Reshaping a minibinder against an ArsR-type protein

A phenylalanine stands out from a helix of the target, a bacterial HTH arsR-type domain-containing protein. Its aromatic ring lies among valine, alanine and leucine side chains, with an arginine and a lysine as its neighbours in sequence. The binder is a helical miniprotein of 88 residues.

Target sequence: MQMAHNGTMSPEALILVAARFKVLAEPTRLQILQLLRNGEASVNELTEAVASTQPNVSKHLRVLQEADLVARRQDGNNVFYSIADKTVFKLCDVVCGSLKNKFEEQAAIFA

Starting binder: SSSEEAELFARLREQFENFADNFDDNLDQLEAYVRRERAQNGDDDDDDSALAFIAMLKSLSPEGKREAGPVLASLLLSMLDDLKAAAQ

This is the structural model for those sequences.
């Protein structure tokens, strides 16, 4: 094994990576990100699509905005959110593809 | 100091650039870290989600890990660039 700095994350790196993973791991936040793939959406549109409450969706949007994953734009009385970092969609694609394959394998076992 | 901060960001950048090269080991360390924080600070819904996410990543095929590693590295590097800009 190469020395610790290659095979061991520093404490500072662990803190930052864990914080980022916590933001990305929450299922409602991932659903919101996927809904923004094709363009911006209002809080009301996102709330209806995720079948949650507006306060809960607004809380998730603030977390995503603070993580620089979404951007907020106000146009008069309307507030819209859009993707700020499109790399997140590549992650969503890998995750969704992996979960689909796992379900198909499990379903074949029980069929 | 500014010099110490620059060295910290450079070290973090190297670790994130190489994240995919040590993917399994990095996931093991991250899981251990999250479990330790949960034990010391009490339950947090985000901790449970993070542990499930790590478990999913660890279960990927070798091909899946080769695909996921560079994507995660890119997201971590983007986060680091944002933190560096905010520190100015």
């Amino acid at each position: 094994m190469q020395m610790a700095h290659n095979g061991t994350m520093s404490p500072e790196a662990l803190i930052l990576v864990a914080a980022r993973f916590k933001v990305l791991a929450e299922p409602t936040r991932l659903q919101i990100l996927q809904l923004l793939r094709n363009g911006e959406a209002s809080v009301n549109e996102l709330t209806e699509a995720v079948a949650s409450t507006q306060p809960n969706v607004s809380k998730h949007l603030r977390v995503l905005q603070e993580a620089d994953l979404v951007a907020r734009r106000q146009d008069g009385n309307n507030v819209f959110y859009s993707i700020a970092d499109k790399t997140v969609f590549k992650l969503c694609d890998v995750v969704c593809g992996s979960l689909k394959n796992k379900f198909e394998e499990q379903a074949a076992i029980f069929a | 100091s500014s010099s110490e901060e620059a060295e910290l960001f450079a070290r973090l950048r190297e670790q994130f650039e190489n994240f995919a090269d040590n993917f399994d080991d990095n996931l093991d360390q991250l899981e251990a870290y999250v479990r330790r924080e949960r034990a010391q600070n009490g339950d947090d819904d985000d901790d449970d989600s993070a542990l499930a996410f790590i478990a999913m990543l660890k279960s990927l095929s070798p091909e899946g890990k080769r695909e996921a590693g560079p994507v995660l590295a890119s997201l971590l590097l983007s986060m680091l660039d944002d933190l560096k800009a905010a520190a100015q």

Every structure and binding outcome here comes from computation; nothing has been measured.

That phenylalanine is target Phe21, and at the start binder Leu30, Phe53, Ile54, Leu57 and Leu72 gather around it. Each mutant is built from the incumbent, the best design so far, and compared with it. All changes are in the binder.

What does p.Asp46Thr do in helix 3?

Prediction: Binding is essentially unchanged, and the starting design stays. Binder Asp46 rests against target Lys22 and forms a salt bridge with target Arg29. Neutral threonine keeps the lysine contact but gives up the bridge, while binder Phe53 loses touch with target Leu91. The charge pair seems to contribute little.

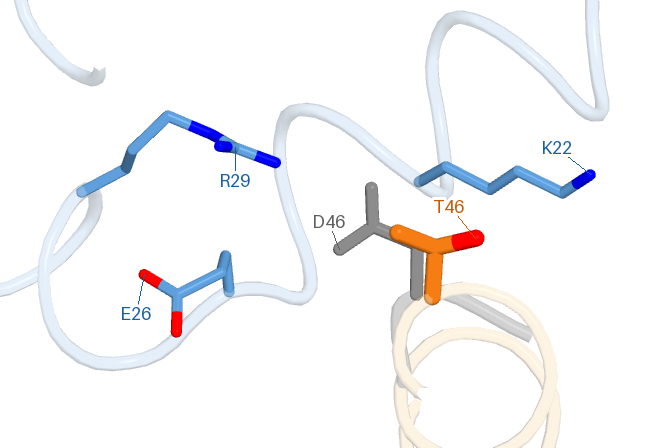
The p.Asp46Thr change beside target Lys22, Glu26 and Arg29, with the old side chain gray, the new one orange and target residues blue. The close-ups each come from a single predicted structure, whose polar contacts are dashed; the text follows the consensus of the predictions, so the two can differ.

How does p.Leu30Thr fare in helix 2?

Prediction: Binding is improved, and this mutant becomes the incumbent. Threonine meets the same target residues as leucine: Val17, Ala18 and Phe21. Elsewhere, binder Phe19 now reaches target Val17 and Phe21, and the backbone of binder Leu75 hydrogen-bonds to target Arg20. Binder Asp46 and Phe53 lose their links to target Arg29 and Leu91, respectively. The smaller side chain may let its neighbours settle differently around the target helix.

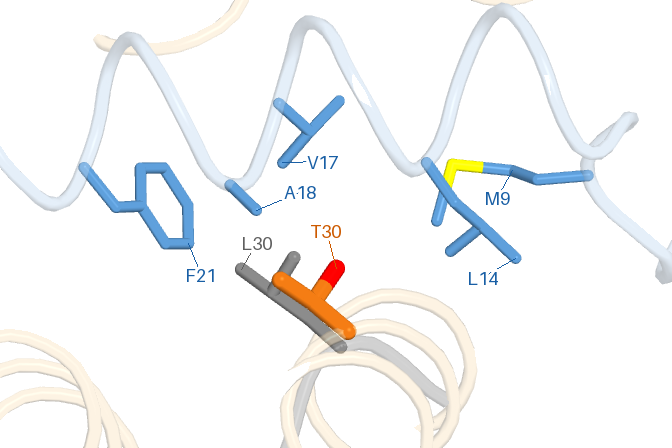
The p.Leu30Thr change among target Met9, Leu14, Val17, Ala18 and Phe21.

What follows from combining p.Glu37His, p.Phe53Met and p.Leu75Ala?

Prediction: Binding is reduced, so the incumbent stands. In helix 4, binder Leu75 lies against target Thr87, Val88 and Leu91, whereas alanine only grazes target Arg20 and Thr87. Binder Met53 preserves the ring's contacts with target Phe21, Leu24 and Ala25, and position 37 in helix 2 goes from brushing target Lys22 to having no lasting partner. Lost leucine packing is a plausible cause, though this mutant does not isolate it.

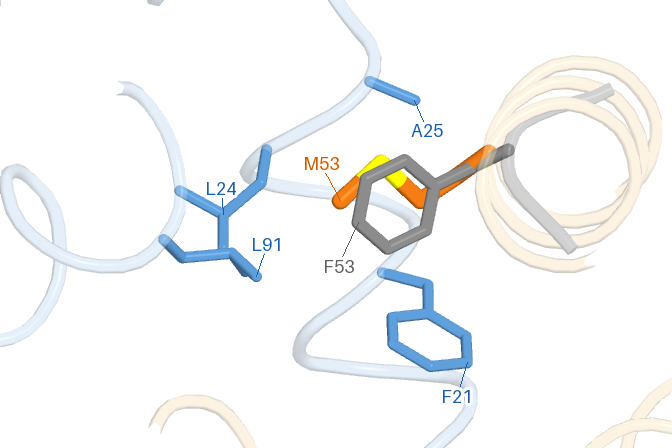
The p.Phe53Met change with target Phe21, Leu24, Ala25 and Leu91.

What is the effect of p.Met79Asn in helix 4?

Prediction: Binding stays about level, and methionine is retained. Binder Met79 touches target Leu16 and Arg20; the shorter, polar asparagine reaches only Arg20. Meanwhile, binder Ser78 gains a hydrogen bond to that arginine and binder Phe53 regains target Leu91, which may offset the loss.

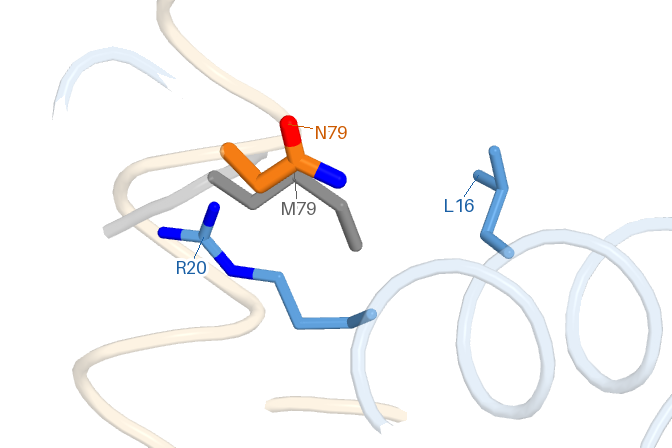
The p.Met79Asn change next to target Leu16 and Arg20.

How does a mutant with p.Gln29Thr, p.Phe53Arg and p.Leu76Tyr compare?

Prediction: Binding is greatly reduced, and the changes are dropped. In the incumbent, binder Gln29 hydrogen-bonds to the backbone of target Gly7 and Met9, Phe53 covers the nonpolar patch at target Phe21, and Leu76 meets target Val17 and Arg20. The mutant cannot be placed reliably, so its contacts are unknown. Burying arginine's charge could be costly, as could crowding by tyrosine or shortening the side chain at position 29.

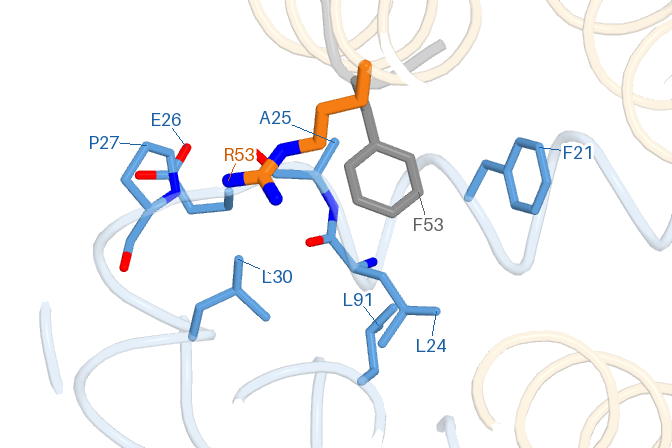
The p.Phe53Arg change, overlaid on the earlier design's pose, near target Phe21, Leu24, Ala25 and Leu91.

What happens with p.Tyr33Val, p.Ala50Asp and p.Leu60Tyr together?

Prediction: Binding is sharply reduced; the incumbent remains. Binder Tyr33 in helix 2 spans target Leu14, Ile15 and Ala18, Ala50 in helix 3 sits against target Lys22, and the loop residue Leu60 skims target Ser98. No trustworthy arrangement emerges for the mutant. Valine may cover too little surface, or aspartate may fit poorly where a methyl group sits, but there are no new contacts to confirm either idea.

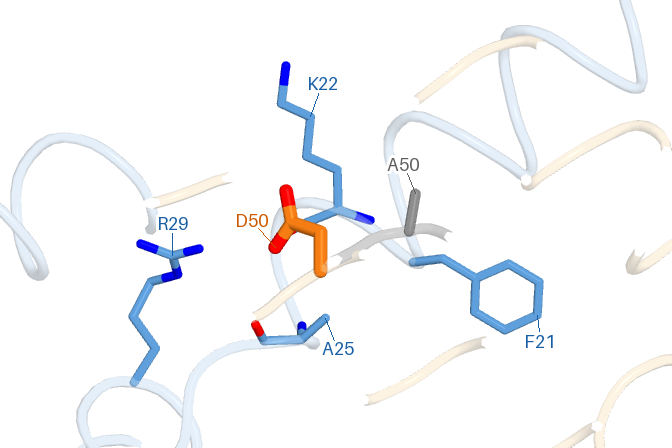
The p.Ala50Asp change with target Phe21, Lys22, Ala25 and Arg29.

Where do p.Phe53His, p.Ser74Trp and p.Leu83Ile lead?

Prediction: They lead to greatly reduced binding, and none is kept. Besides the ring facing target Phe21, this mutant alters two helix 4 residues: binder Ser74, in faint contact with target Thr87, and binder Leu83, which leans on target Leu16. Its position on the target is too uncertain to interpret. A more polar ring at 53 and added bulk at 74 are both possible causes.

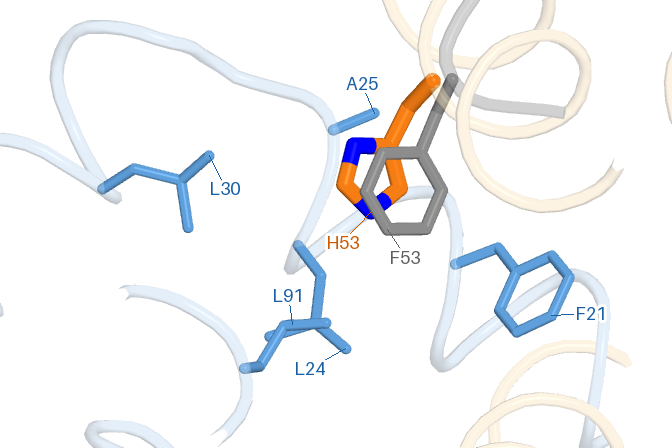
The p.Phe53His change, superimposed on the earlier design's pose, with target Phe21, Leu24, Ala25, Leu30 and Leu91.

What does p.Asn22Tyr do in the loop after helix 1?

Prediction: Binding is effectively unchanged, so asparagine stays. Binder Asn22 has no consistent partner on the target, while tyrosine reaches target Gly7. The salt bridge from binder Asp46 to target Arg29 also returns. Touching a loop near the target's amino terminus may be worth little if that segment is mobile.

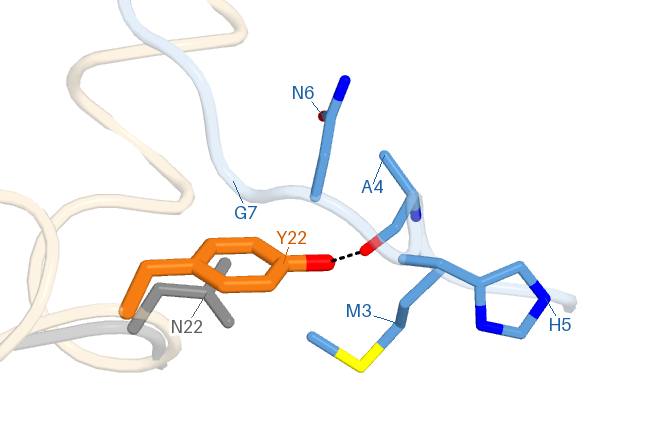
The p.Asn22Tyr change alongside target Met3, Ala4, His5, Asn6 and Gly7.

How does the design respond to p.Glu37Tyr, p.Asp46Asn and p.Leu75Phe?

Prediction: Binding is reduced, and the mutant is set aside. Binder Tyr37 finds no stable contact, and Asn46 still touches target Lys22. Binder Phe75 keeps target Val88 and Leu91 and presses against Arg20, Leu24 and Leu69, but loses target Thr87 and the backbone hydrogen bond to Arg20. Binder Phe19 also leaves target Phe21. The larger ring may disturb the fit despite its wider reach, although the other changes could share the blame.

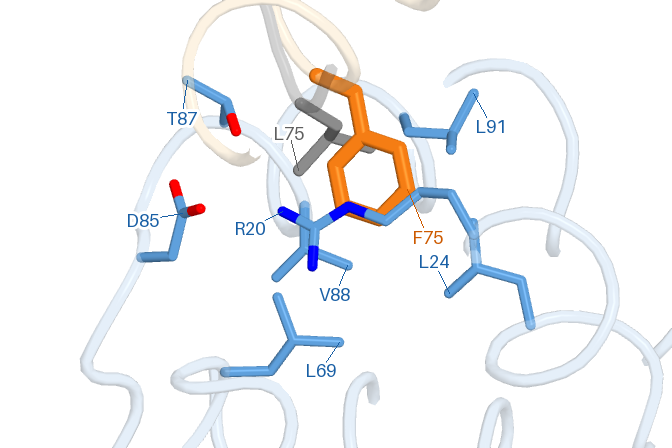
The p.Leu75Phe change amid target Arg20, Leu24, Leu69, Thr87, Val88 and Leu91.

What comes of p.Gln15Glu, p.Thr30Leu and p.Asp82Asn?

Prediction: Binding is about the same, and the incumbent keeps Thr30. Binder Glu15 in helix 1 preserves glutamine's hydrogen bonds to target Ser10. Leu30 has the same partners as threonine, but the contacts from binder Phe19 to target Val17 and from the Leu75 backbone to target Arg20 disappear. In helix 4, Asn82 replaces a like-charge encounter with target Asp68 by a hydrogen bond. That relief might balance the cost of restoring leucine.

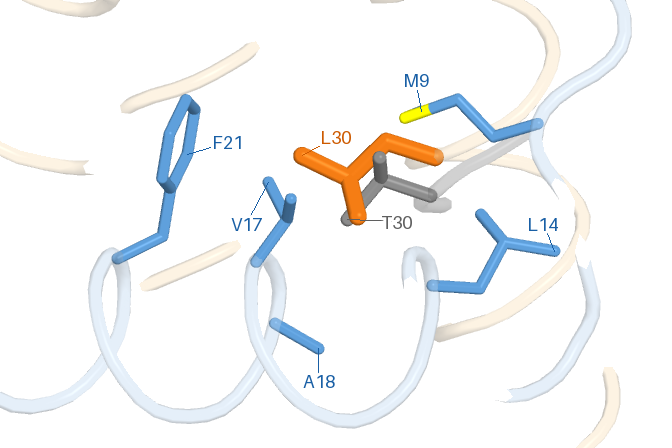
The p.Thr30Leu change facing target Met9, Leu14, Val17, Ala18 and Phe21.

How does p.Leu76His fare in helix 4?

Prediction: Binding is reduced, and leucine stays. Histidine still contacts target Val17 and Arg20, but binder Phe19 loses target Phe21 and binder Leu75 loses target Leu91, while binder Leu60 gains target Ser98. A flat, polar ring probably matches the valine and the arginine's hydrocarbon stem less well than leucine does.

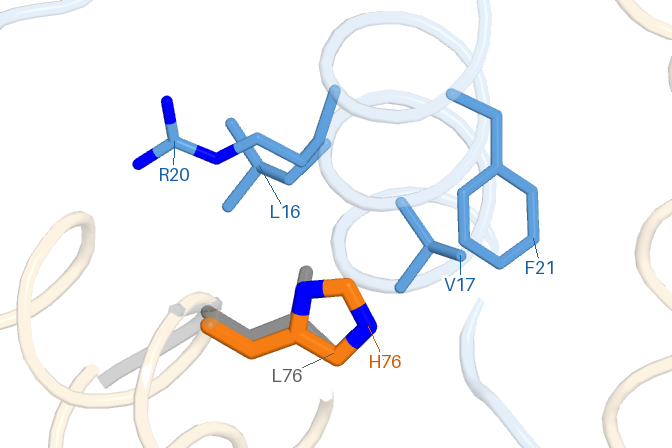
The p.Leu76His change by target Leu16, Val17, Arg20 and Phe21.

What is the effect of p.Gln29Leu in helix 2?

Prediction: The mutant leaves binding practically unchanged and is not adopted. Binder Gln29 touches target Thr8 and hydrogen-bonds to the backbone on either side of it. Leucine's side chain cannot make those bonds and only brushes target Thr8, Met9 and Leu14. The bonds appear dispensable, perhaps because water can replace them.

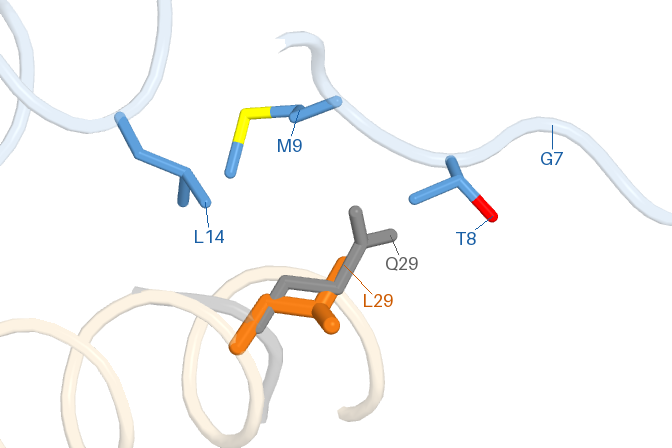
The p.Gln29Leu change near target Gly7, Thr8, Met9 and Leu14.

What happens when p.Leu12Ile, p.Phe19Leu and p.Asn22Phe are combined?

Prediction: Binding is reduced, leaving the incumbent in place. In helix 1, binder Ile12 retains target Glu12, Ala13 and Leu16, but Leu19 gives up the ring's hold on target Met9, Val17 and Phe21. Binder Phe22 picks up target His5, Asn6 and Gly7, and binder Ser78 loses its hydrogen bond to target Asp85. Lost central packing may outweigh the peripheral gains, though the individual effects cannot be separated.

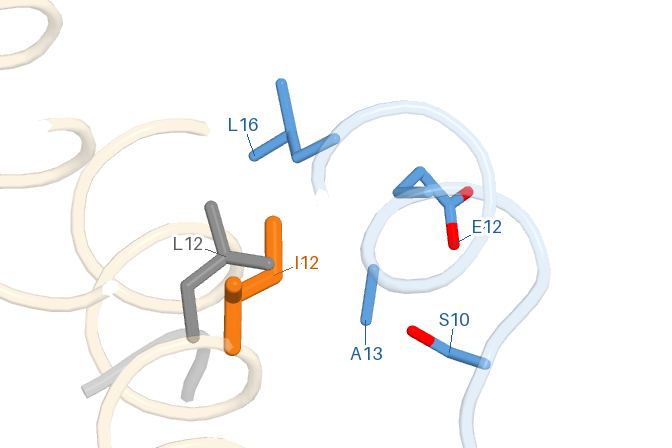
The p.Leu12Ile change with target Ser10, Glu12, Ala13 and Leu16.

What does p.Leu76Arg do in helix 4?

Prediction: Binding is greatly reduced, and arginine is discarded. Where leucine lies on target Val17 and Arg20, arginine instead contacts target Asp68 and Asp85, forming a salt bridge with the latter. Binder Leu75 loses target Thr87, Leu91 and its backbone bond to Arg20. The interface seems to rearrange around the charge at the expense of packing. Together with histidine, this suggests that position 76 prefers a nonpolar side chain.

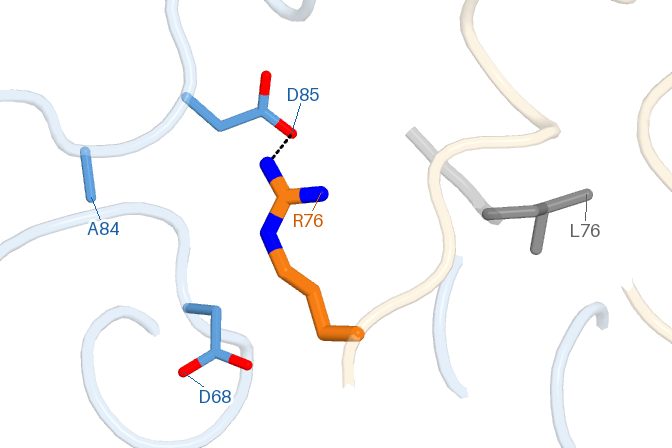
The p.Leu76Arg change, with the old binder overlaid on the new pose, beside target Asp68, Ala84 and Asp85.

How does p.Asp46Gln compare in helix 3?

Prediction: Binding holds roughly steady, so aspartate remains. Both side chains rest against target Lys22, and binder Phe53 recovers target Leu91. As with threonine, a negative charge here looks optional.

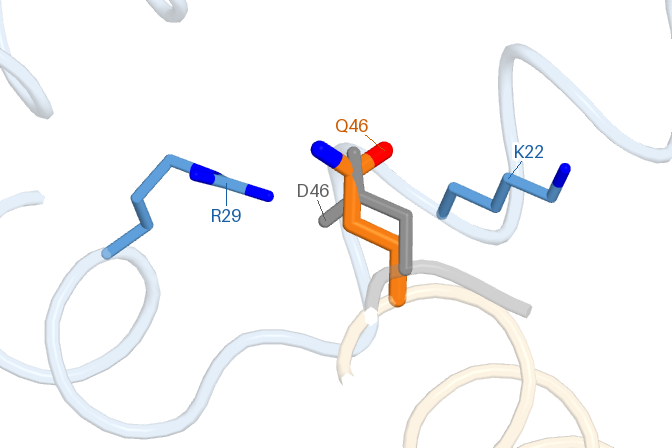
The p.Asp46Gln change next to target Lys22 and Arg29.

What follows from p.Glu37Met, p.Ser78Asn and p.Asp82Asn together?

Prediction: Binding is improved, and all three changes enter the incumbent. Binder Asn78 keeps serine's hydrogen bond to target Asp85, nestles against that residue and adds a bond to target Thr87. Binder Asn82 still touches target Asp68, now without a like charge, and Met37 has no regular target partner. The gain comes despite binder Phe19 leaving target Phe21 and binder Leu75 losing its bond to target Arg20. Neutral amides plausibly suit this acidic patch, but no single change can take the credit.

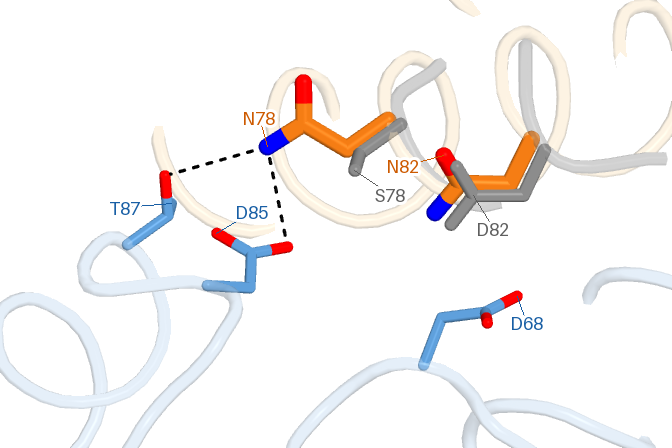
The p.Ser78Asn and p.Asp82Asn changes with target Asp68, Asp85 and Thr87.

The best design overall carries p.Leu30Thr, p.Glu37Met, p.Ser78Asn and p.Asp82Asn. Its predicted binding is improved over the start, and its interface is modelled with confidence.

Final binder: SSSEEAELFARLREQFENFADNFDDNLDQTEAYVRRMRAQNGDDDDDDSALAFIAMLKSLSPEGKREAGPVLASLLLNMLDNLKAAAQ

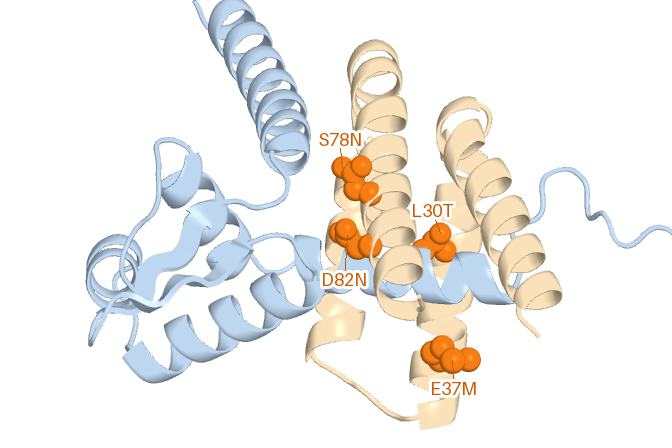
The whole final complex, with the target pale blue, the binder pale orange and side chains that differ from the start as orange spheres.

The predictions favor a largely nonpolar face around target Val17, Phe21 and Leu91. The clearest case is binder position 76, where leucine beats both histidine and arginine. Phenylalanine at binder positions 19 and 53 and leucine at 75 also look worth keeping, as do Tyr33 and Ala50, although that evidence comes from combined changes. At binder position 30, the smaller threonine is preferred to leucine when it is the only difference.

Beside target Asp68 and Asp85, the predictions favor a combination with neutral amides at binder positions 78 and 82. Binder positions 22, 29, 46 and 79 tolerate the single changes tried. The models argue against putting polar or charged groups at position 76, and against giving up central packing for a new salt bridge or a contact with the target's amino-terminal loop.